# Redesigning a nanobody against a cupin domain

The target was a cupin type-2 domain-containing protein: MPKKLSDFPVHLGRGGLAATLPAFTGEMQWYEEYERLYPDDGAEGRLVSLHTFSSPWTMWEMHPKGHELVFCISGDLVLIRELPDGTEQRVALTAGDYAINPPGVWHTADVEGEASVVFITAGEGTCHRQRIPSDV

The starting binder was a nanobody of 118 residues: QVQLQESGGGLVQAGGSLRLSCAGSGRILNYLATAWFRQAPGKEREFVSSIFWKDGTTVYRDSVKGRFTIARDNAANAVYLQMNSLKPEDTAVYYCAAISYLLRFEYWGQGTQVTVSS

Structure prediction before any mutation:
Amino acid sequence: MPKKLSDFPVHLGRGGLAATLPAFTGEMQWYEEYERLYPDDGAEGRLVSLHTFSSPWTMWEMHPKGHELVFCISGDLVLIRELPDGTEQRVALTAGDYAINPPGVWHTADVEGEASVVFITAGEGTCHRQRIPSDV
Amino acid sequence: QVQLQESGGGLVQAGGSLRLSCAGSGRILNYLATAWFRQAPGKEREFVSSIFWKDGTTVYRDSVKGRFTIARDNAANAVYLQMNSLKPEDTAVYYCAAISYLLRFEYWGQGTQVTVSS
């Protein structure tokens, strides 16, 4: 039976492995269980997921140990990166466009309407920080 | 899947206090963070405060820092926003949200009205 990527993410691992993960819940426990399933893959492990967004992201995110592919499959997404000098880089993505977040780069996103996005993430050690609106 | 319900809103005079509660039908400990946002009529929804579940780190927008305190009660599966020294500009519908790791989902409550009169 085919599976929806939004319901069942995929782990890409060493040796050409592609493995279906448990049903996605968004809970911390889901990610903790995932991290225990493939401990030896390290930076070679990639999480493949699909999510749909209808509003600006509320947090910044940073992946310290690998790259992340951000692939817009429908709608419009503005990827926002914080550069080392503290300035923002804005990358507009529409269907078929992708961008690659390098390790250590803080990023967030704005969405007008709706956007569906595939992520391929080397996510070990991912950090978060609160996004605080600057338009006060 | 968590379902969130805010309570504790109401009408209060400037300088007064209110305590908002955000209760979850599921375990809100299982998410990256709980946050409070507010929306006044004709304005964009704006961040107020957040607390990260793992380490208890708190964040506040500048205009509420020192007046509002976010806290959690793990036994009650709830997050609170203590709002002191309220000002008319704090008038808004206040929403709580549970935020997933990797920012894939945000679960939102229905909101509670806070009105601060002069």

Residues are numbered sequentially along each chain, not by an antibody scheme. All structures were computed rather than measured, so every effect on binding is a prediction.

The site combined target strands bearing His51, Met59, Glu61, Glu68, Phe119 and His128 with a loop and helix running from Phe24 to Tyr31. The binder's third variable loop, CDR3, reached both regions through residues 99 to 106. Its CDR1 lay against target Gly26 to Met28, while CDR2 and framework Phe47 met target Gln130 and Ile132. The starting design served as the first running best.

1. The variant with Ala33Leu and Leu102Phe was predicted to bind less strongly. In CDR1, Leu33 rested against target Met59, which alanine had only grazed. In CDR3, Phe102 reached additional target residues, including Leu47, Glu61 and His63, but lost the backbone hydrogen bond to target His128. Broader contact brought no benefit, and this pair alone could not show which swap was responsible.

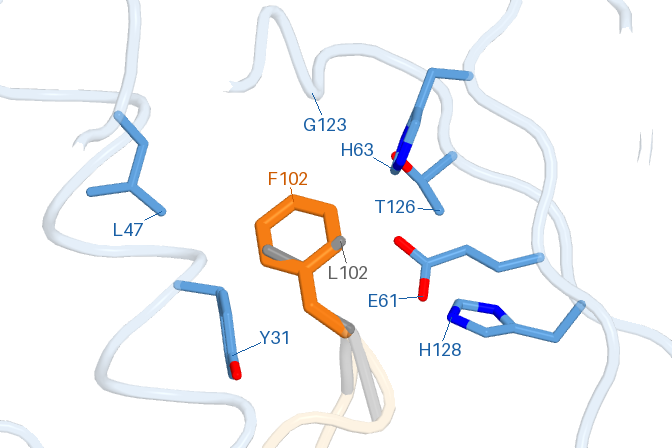
Leu102Phe is shown with the old side chain gray, the new one orange and target residues, including Tyr31, His63 and His128, blue. Only one of the repeated predictions is pictured each time, with dashes for its possible hydrogen bonds; a bond that most other predictions lack is treated as absent in the text.

2. Relative to the running best, Leu103Tyr was predicted to disfavor complex formation. Leucine had lain against target Trp57, Met59, Glu61 and His128. Tyrosine instead sat by target His51 and Phe119 and hydrogen-bonded to Thr121, while several hydrogen bonds from nearby CDR3 residues were lost or rearranged. The larger ring probably could not fit in leucine's place.

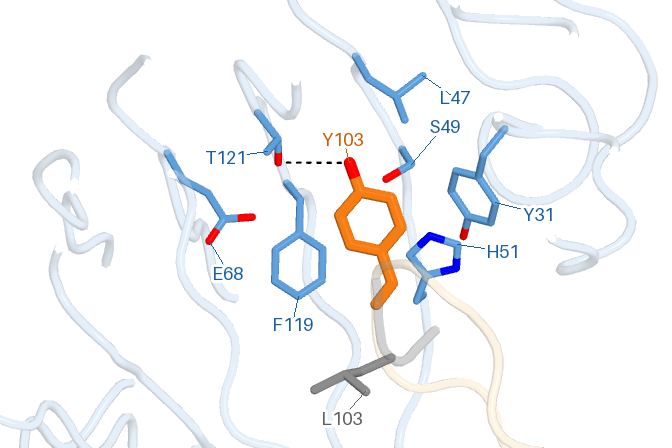
Leu103Tyr is shown with target Leu47, Ser49, His51, Phe119 and Thr121.

3. With Leu103Val and Phe105Gly in place, the candidate was expected to match the running best as a binder. Val103 retained target Trp57 and Met59, whereas Gly105 gave up the ring's contacts with target Phe24, Gly26 and His51. The backbone of binder Arg104 gained a hydrogen bond to target His51. Bulk at these CDR3 positions appeared dispensable, although opposing effects might have cancelled. Neither swap was kept.

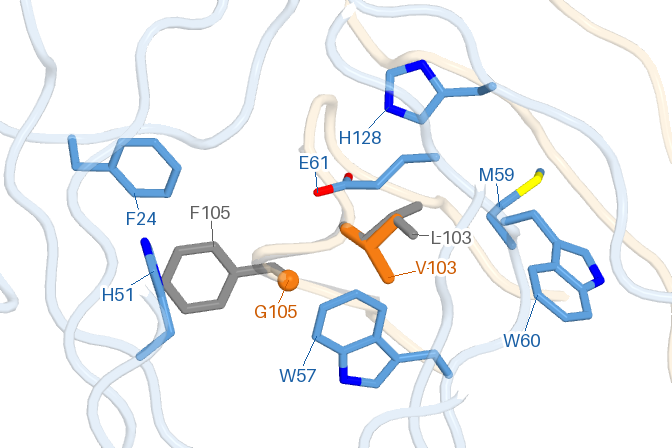
Leu103Val and Phe105Gly are shown with target Phe24, His51, Trp57 and Met59.

4. Here Phe105Leu raised predicted binding, and the candidate became the running best. Leucine stayed against target Phe24 but no longer reached Gly26 or His51. The lost contacts did not explain the gain, though a smaller nonpolar side chain may have covered Phe24 while letting CDR3 settle more comfortably.

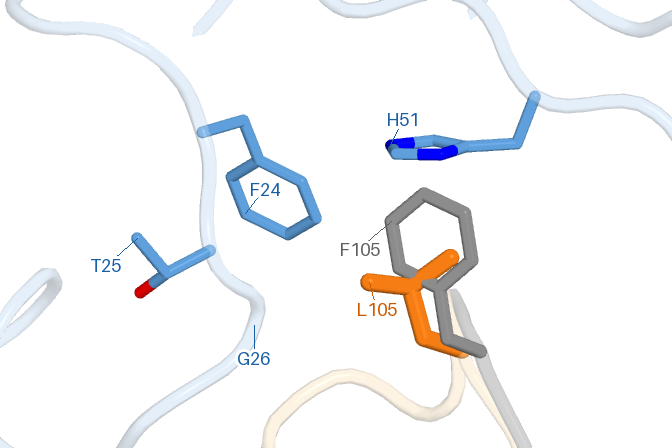
Phe105Leu is shown with target Phe24, Thr25, Gly26 and His51.

5. The variant with Thr34Asn and Leu103Val was expected to bind about as well as the running best, and was set aside. Neither residue at CDR1 position 34 made lasting contact with the target. Val103 touched target Met59 and Glu61 but not Trp57 or His128, again suggesting that leucine's full reach was unnecessary.

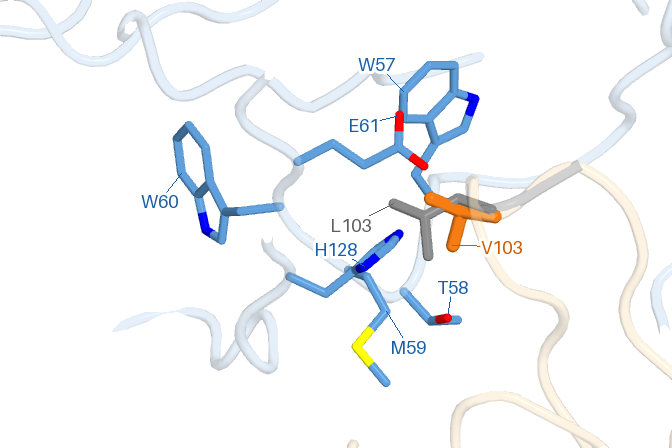
Leu103Val is shown with target Trp57, Met59, Glu61 and His128.

6. The Tyr31Lys variant was predicted to bind less strongly. In CDR1, the binder's tyrosine had lain across target Gly26 and Glu27, and lysine replaced that packing with a salt bridge to Glu27. A flat ring can cover the backbone exposed at a glycine, and an ion pair competing with water was probably a poor substitute.

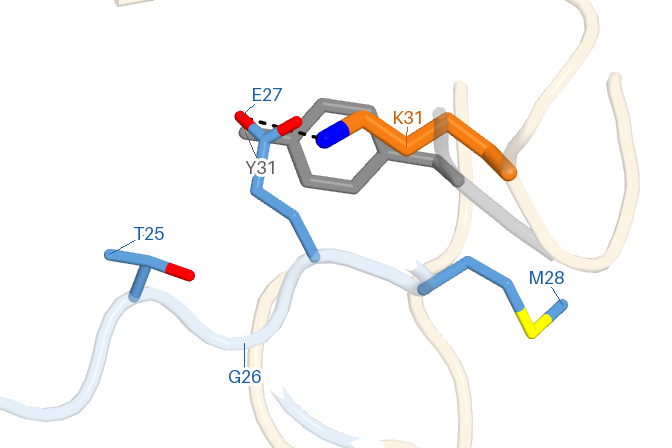
Binder Tyr31Lys is shown with target Thr25, Gly26, Glu27 and Met28.

7. Relative to the running best, Tyr31Glu with Tyr107Phe strongly disfavored complex formation in the models. Binder Glu31 hydrogen-bonded to the backbone of target Met28 but brought a negative charge close to target Glu27, and binder Asn30 lost its hold on both residues. CDR3 position 107 only brushed target Thr25 with either ring. Repulsion and loss of the CDR1 ring were plausible causes, although the swaps were not separated.

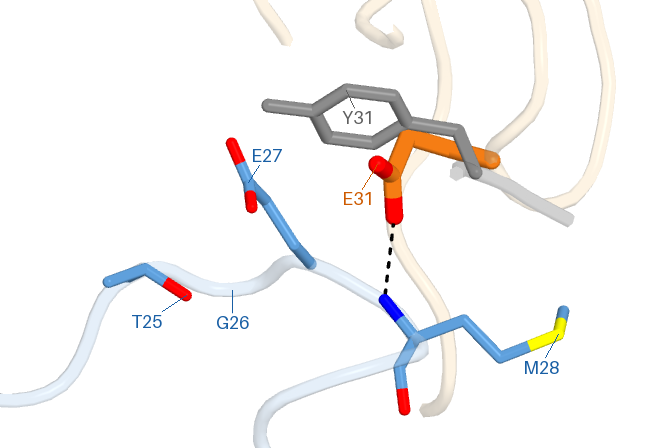
Binder Tyr31Glu is shown with target Thr25, Gly26, Glu27 and Met28.

8. When Thr57Ser was introduced, the running best remained the better binder by prediction. In CDR2, threonine had made no lasting target contact, whereas serine hydrogen-bonded to target Gln130 through both its backbone and its side chain. These added bonds did not account for the decline.

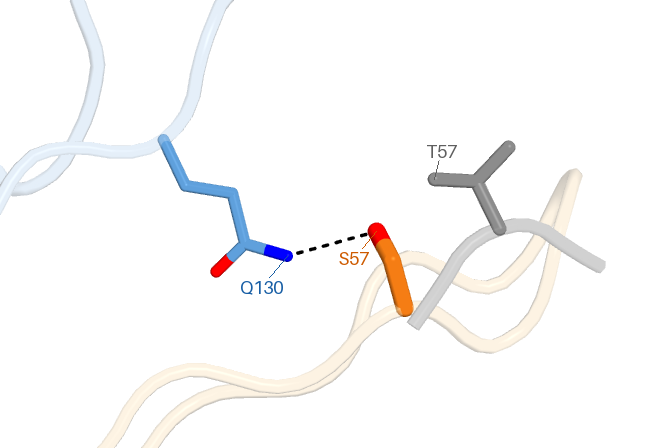
Thr57Ser is shown with target Gln130.

9. Here Tyr101Trp with Arg104Leu lowered predicted binding sharply. Arg104 had lain against target Phe24, His51 and Phe119 while forming salt bridges with Glu61 and Glu68. Leucine could pair with neither acid and moved to target Trp57 and Met59, which binder Leu103 vacated. Trp101 still touched target Met28 and Tyr31 but changed hydrogen-bond partners. Losing the charge pairs probably mattered, although the tryptophan could also have contributed.

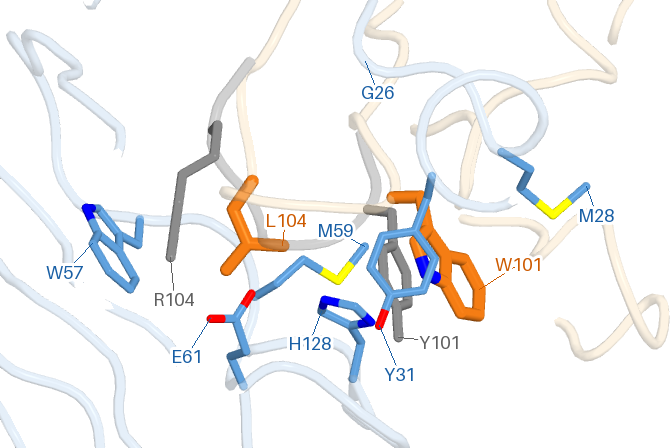
Arg104Leu and Tyr101Trp are shown with target Met28, Tyr31, Trp57, Met59 and Glu61.

10. The variant with Tyr31Lys and Leu103Tyr was expected to bind less avidly than the running best. Lys31 again traded ring packing for a salt bridge to target Glu27. Tyr103 hydrogen-bonded to target Glu68 and Thr121, intruding among the partners of binder Arg104, which lost its salt bridge to target Glu61. Each swap had been unfavorable alone, and neither rescued the other.

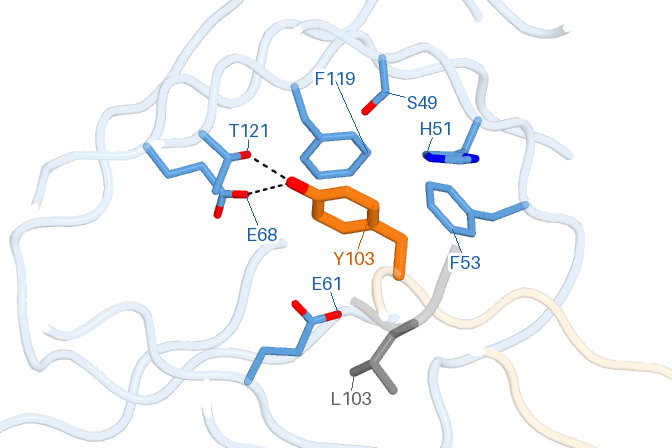
Leu103Tyr is shown with target His51, Glu61, Glu68, Phe119 and Thr121.

11. The variant with Asn30His and Tyr31Glu was predicted to bind less strongly. Asn30 had touched target Glu27 and shared a backbone-to-backbone hydrogen bond with Met28, but histidine kept neither contact. Glu31 bonded to the backbone of target Met28 yet no longer covered Gly26. Both candidates carrying this glutamate had thus fared poorly, consistent with an acid being ill suited beside target Glu27.

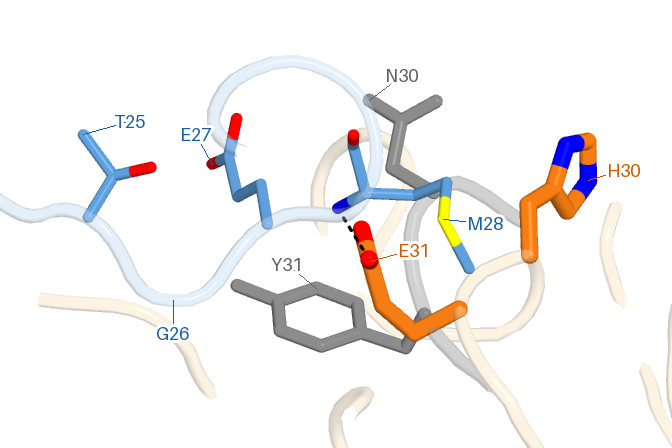
Binder Tyr31Glu and Asn30His are shown with target Gly26, Glu27 and Met28.

12. Relative to the running best, Leu103Phe with Leu105Trp was predicted to disfavor complex formation severely. Phe103 left the surface around target Met59 for His51, Phe119 and Thr121, much as tyrosine had, and Trp105 touched target His51 as well as Phe24. The binder shifted on the target, and its Glu106 lost a hydrogen bond to target Thr58. Together the two rings probably overcrowded the site.

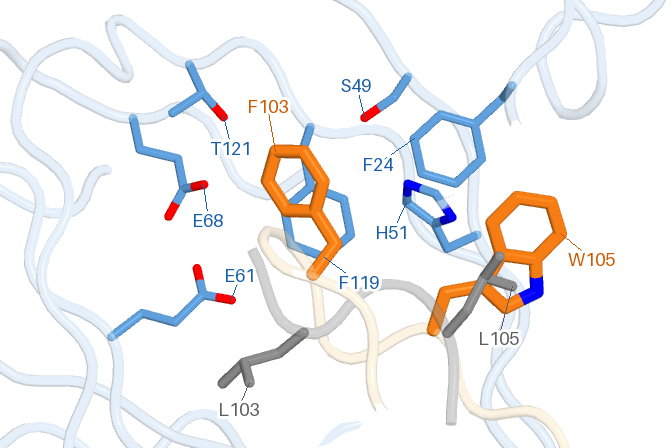
Leu103Phe and Leu105Trp are shown with target Phe24, His51, Phe119 and Thr121.

13. With Leu102Phe alone, the candidate was expected to match the running best as a binder, and was not adopted. The ring kept target Tyr31 and Thr126, added His63 and Gly123, and this time preserved the backbone hydrogen bond to His128. This cast suspicion on Ala33Leu, or the pairing, in the first candidate, although binder position 105 had changed in the meantime.

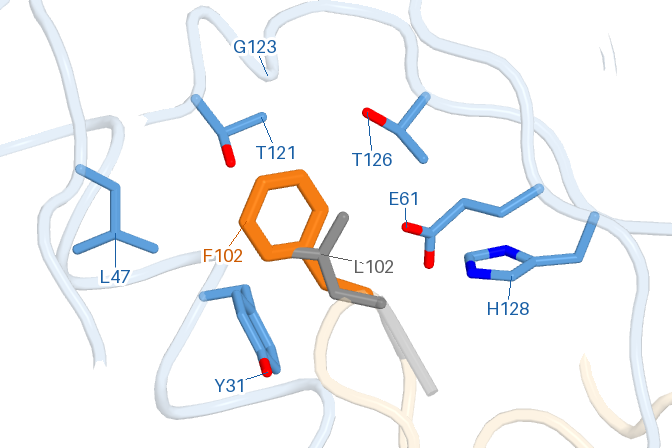
Leu102Phe is shown with target Tyr31, Gly123, Thr126 and His128.

14. Here Trp53Leu with Leu102Gly raised predicted binding, and both swaps entered the running best. CDR2 position 53 had no lasting target contact before or after. Gly102 gave up packing against target Tyr31 and Thr126 but kept the backbone bond to His128. Elsewhere, binder Arg27 gained a salt bridge to target Glu27, and binder Phe52 reached target His128 and Gln130. Glycine's flexibility may have let the loops reseat, but removing the tryptophan could also have helped.

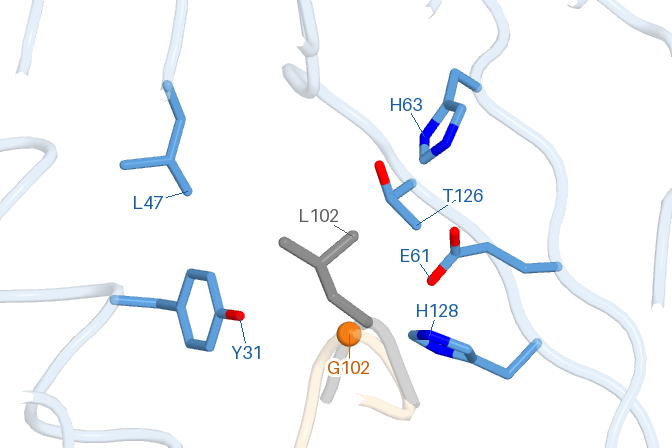
Leu102Gly is shown with target Tyr31, Thr126 and His128.

15. The Tyr101Asp variant was expected to bind about as well as the running best, which kept its tyrosine. Aspartate preserved the packing against target Met28 and Tyr31 and the backbone hydrogen bonds to target Gly26 and Tyr31, although binder Gly102 lost its bond to target His128. Position 101 therefore seemed to depend more on its main chain than on its ring.

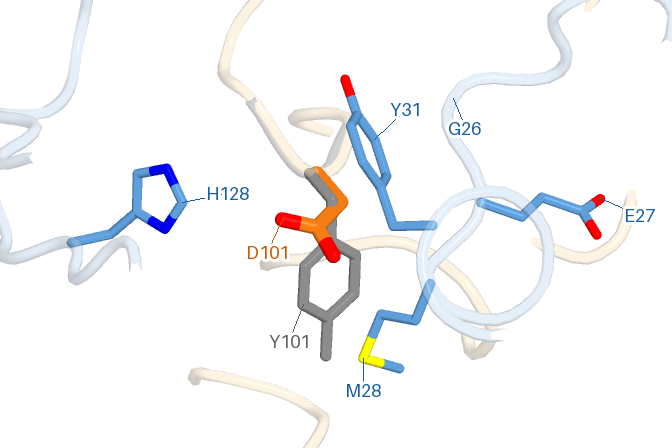
Tyr101Asp is shown with target Gly26, Met28, Tyr31 and His128.

16. The variant with Tyr31Phe and Leu103Ala was predicted to bind more strongly and became the running best. Phe31 lost a hydrogen bond to the backbone of target Thr25 but kept a ring over Gly26 and Glu27. Of leucine's target partners, Ala103 retained only Met59. Neither swap could be credited alone, but the result fitted a preference for an uncharged ring at binder position 31 and little bulk at 103.

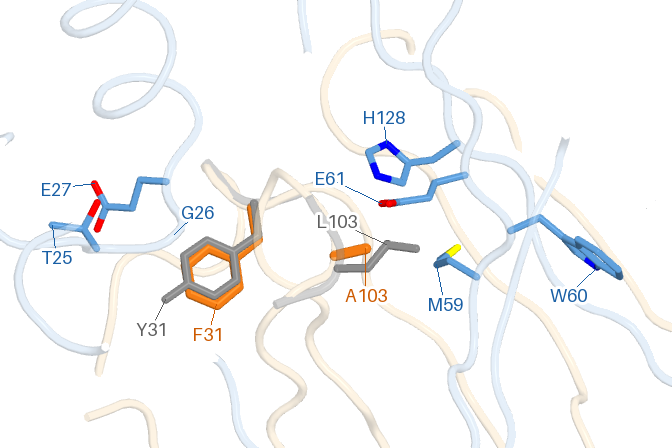
Binder Leu103Ala and Tyr31Phe are shown with target Thr25, Gly26, Glu27 and Met59.

17. Relative to the running best, Arg27Val with Arg104Ala was predicted to disfavor complex formation. In CDR1, Val27 still touched target Glu27 but could not form the salt bridge. Ala104 merely grazed target Phe53, losing the packing against His51 and Phe119 and the salt bridges to Glu61 and Glu68. Both swaps removed a positive partner for target acids, so the cost could not be assigned to either.

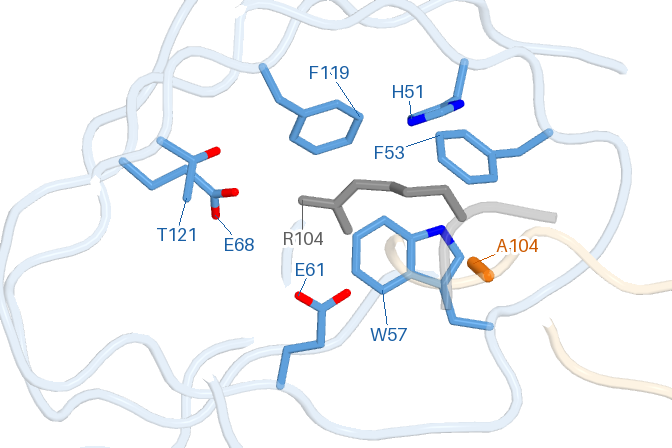
Arg104Ala is shown with target His51, Phe53, Glu61, Glu68 and Phe119.

18. With Gly102Asn in place, the candidate was expected to match the running best as a binder, and glycine was retained. Asparagine exchanged the backbone bond to target His128 for hydrogen bonds to target Tyr31 and His51, and also touched Phe24. Binder Arg27 lost its salt bridge and binder Tyr101 a backbone bond, so gains and losses may have balanced.

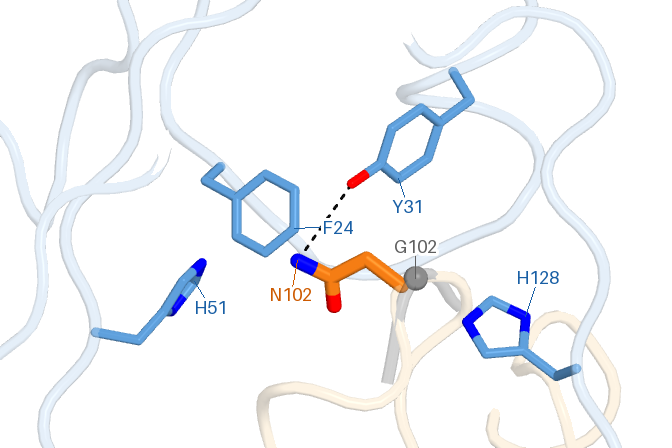
Gly102Asn is shown with target Phe24, Tyr31, His51 and His128.

The best design overall was candidate 16, which carried Tyr31Phe, Trp53Leu, Leu102Gly, Leu103Ala and Phe105Leu. It was predicted to bind far better than the starting nanobody, and its interface was modelled with confidence.

Its sequence was: QVQLQESGGGLVQAGGSLRLSCAGSGRILNFLATAWFRQAPGKEREFVSSIFLKDGTTVYRDSVKGRFTIARDNAANAVYLQMNSLKPEDTAVYYCAAISYGARLEYWGQGTQVTVSS

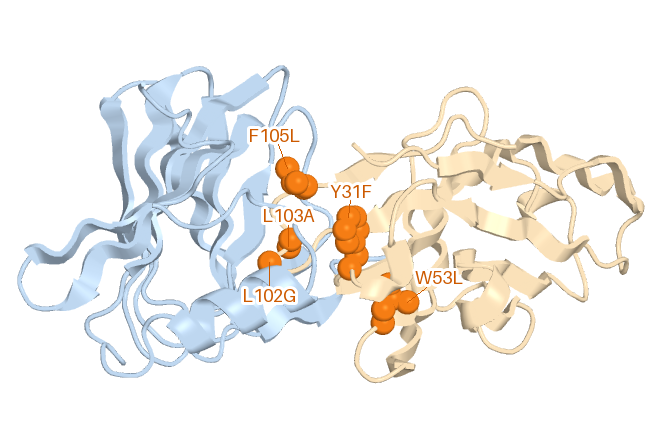
The final complex is shown with the target pale blue, the binder pale orange and the side chains that differ from the start as orange spheres.

For this target, the predictions favored a binder with arginine at 104, placed to pair with target Glu61 and Glu68, and compact neighbors around it: glycine or asparagine at 102, a small aliphatic residue at 103 against target Met59, and leucine at 105 against target Phe24. In CDR1 they favored an uncharged aromatic ring at 31 over target Gly26 and Glu27, supported by binder Arg27 and Asn30. The evidence for both arginines, Asn30, Gly102 and Ala103 came largely from paired swaps. Binder position 101 supplied backbone hydrogen bonds with either tyrosine or aspartate. Binder Phe47, Ser50 and Phe52 met target Gln130, and binder Glu106 held target Thr58, but these were never varied.

The predictions argued against either charge at binder position 31, aromatic bulk at 103 or 105, serine at 57, and a nonpolar replacement for Arg104. Added contacts were a poor guide to predicted binding, since every swap carried forward made a side chain smaller.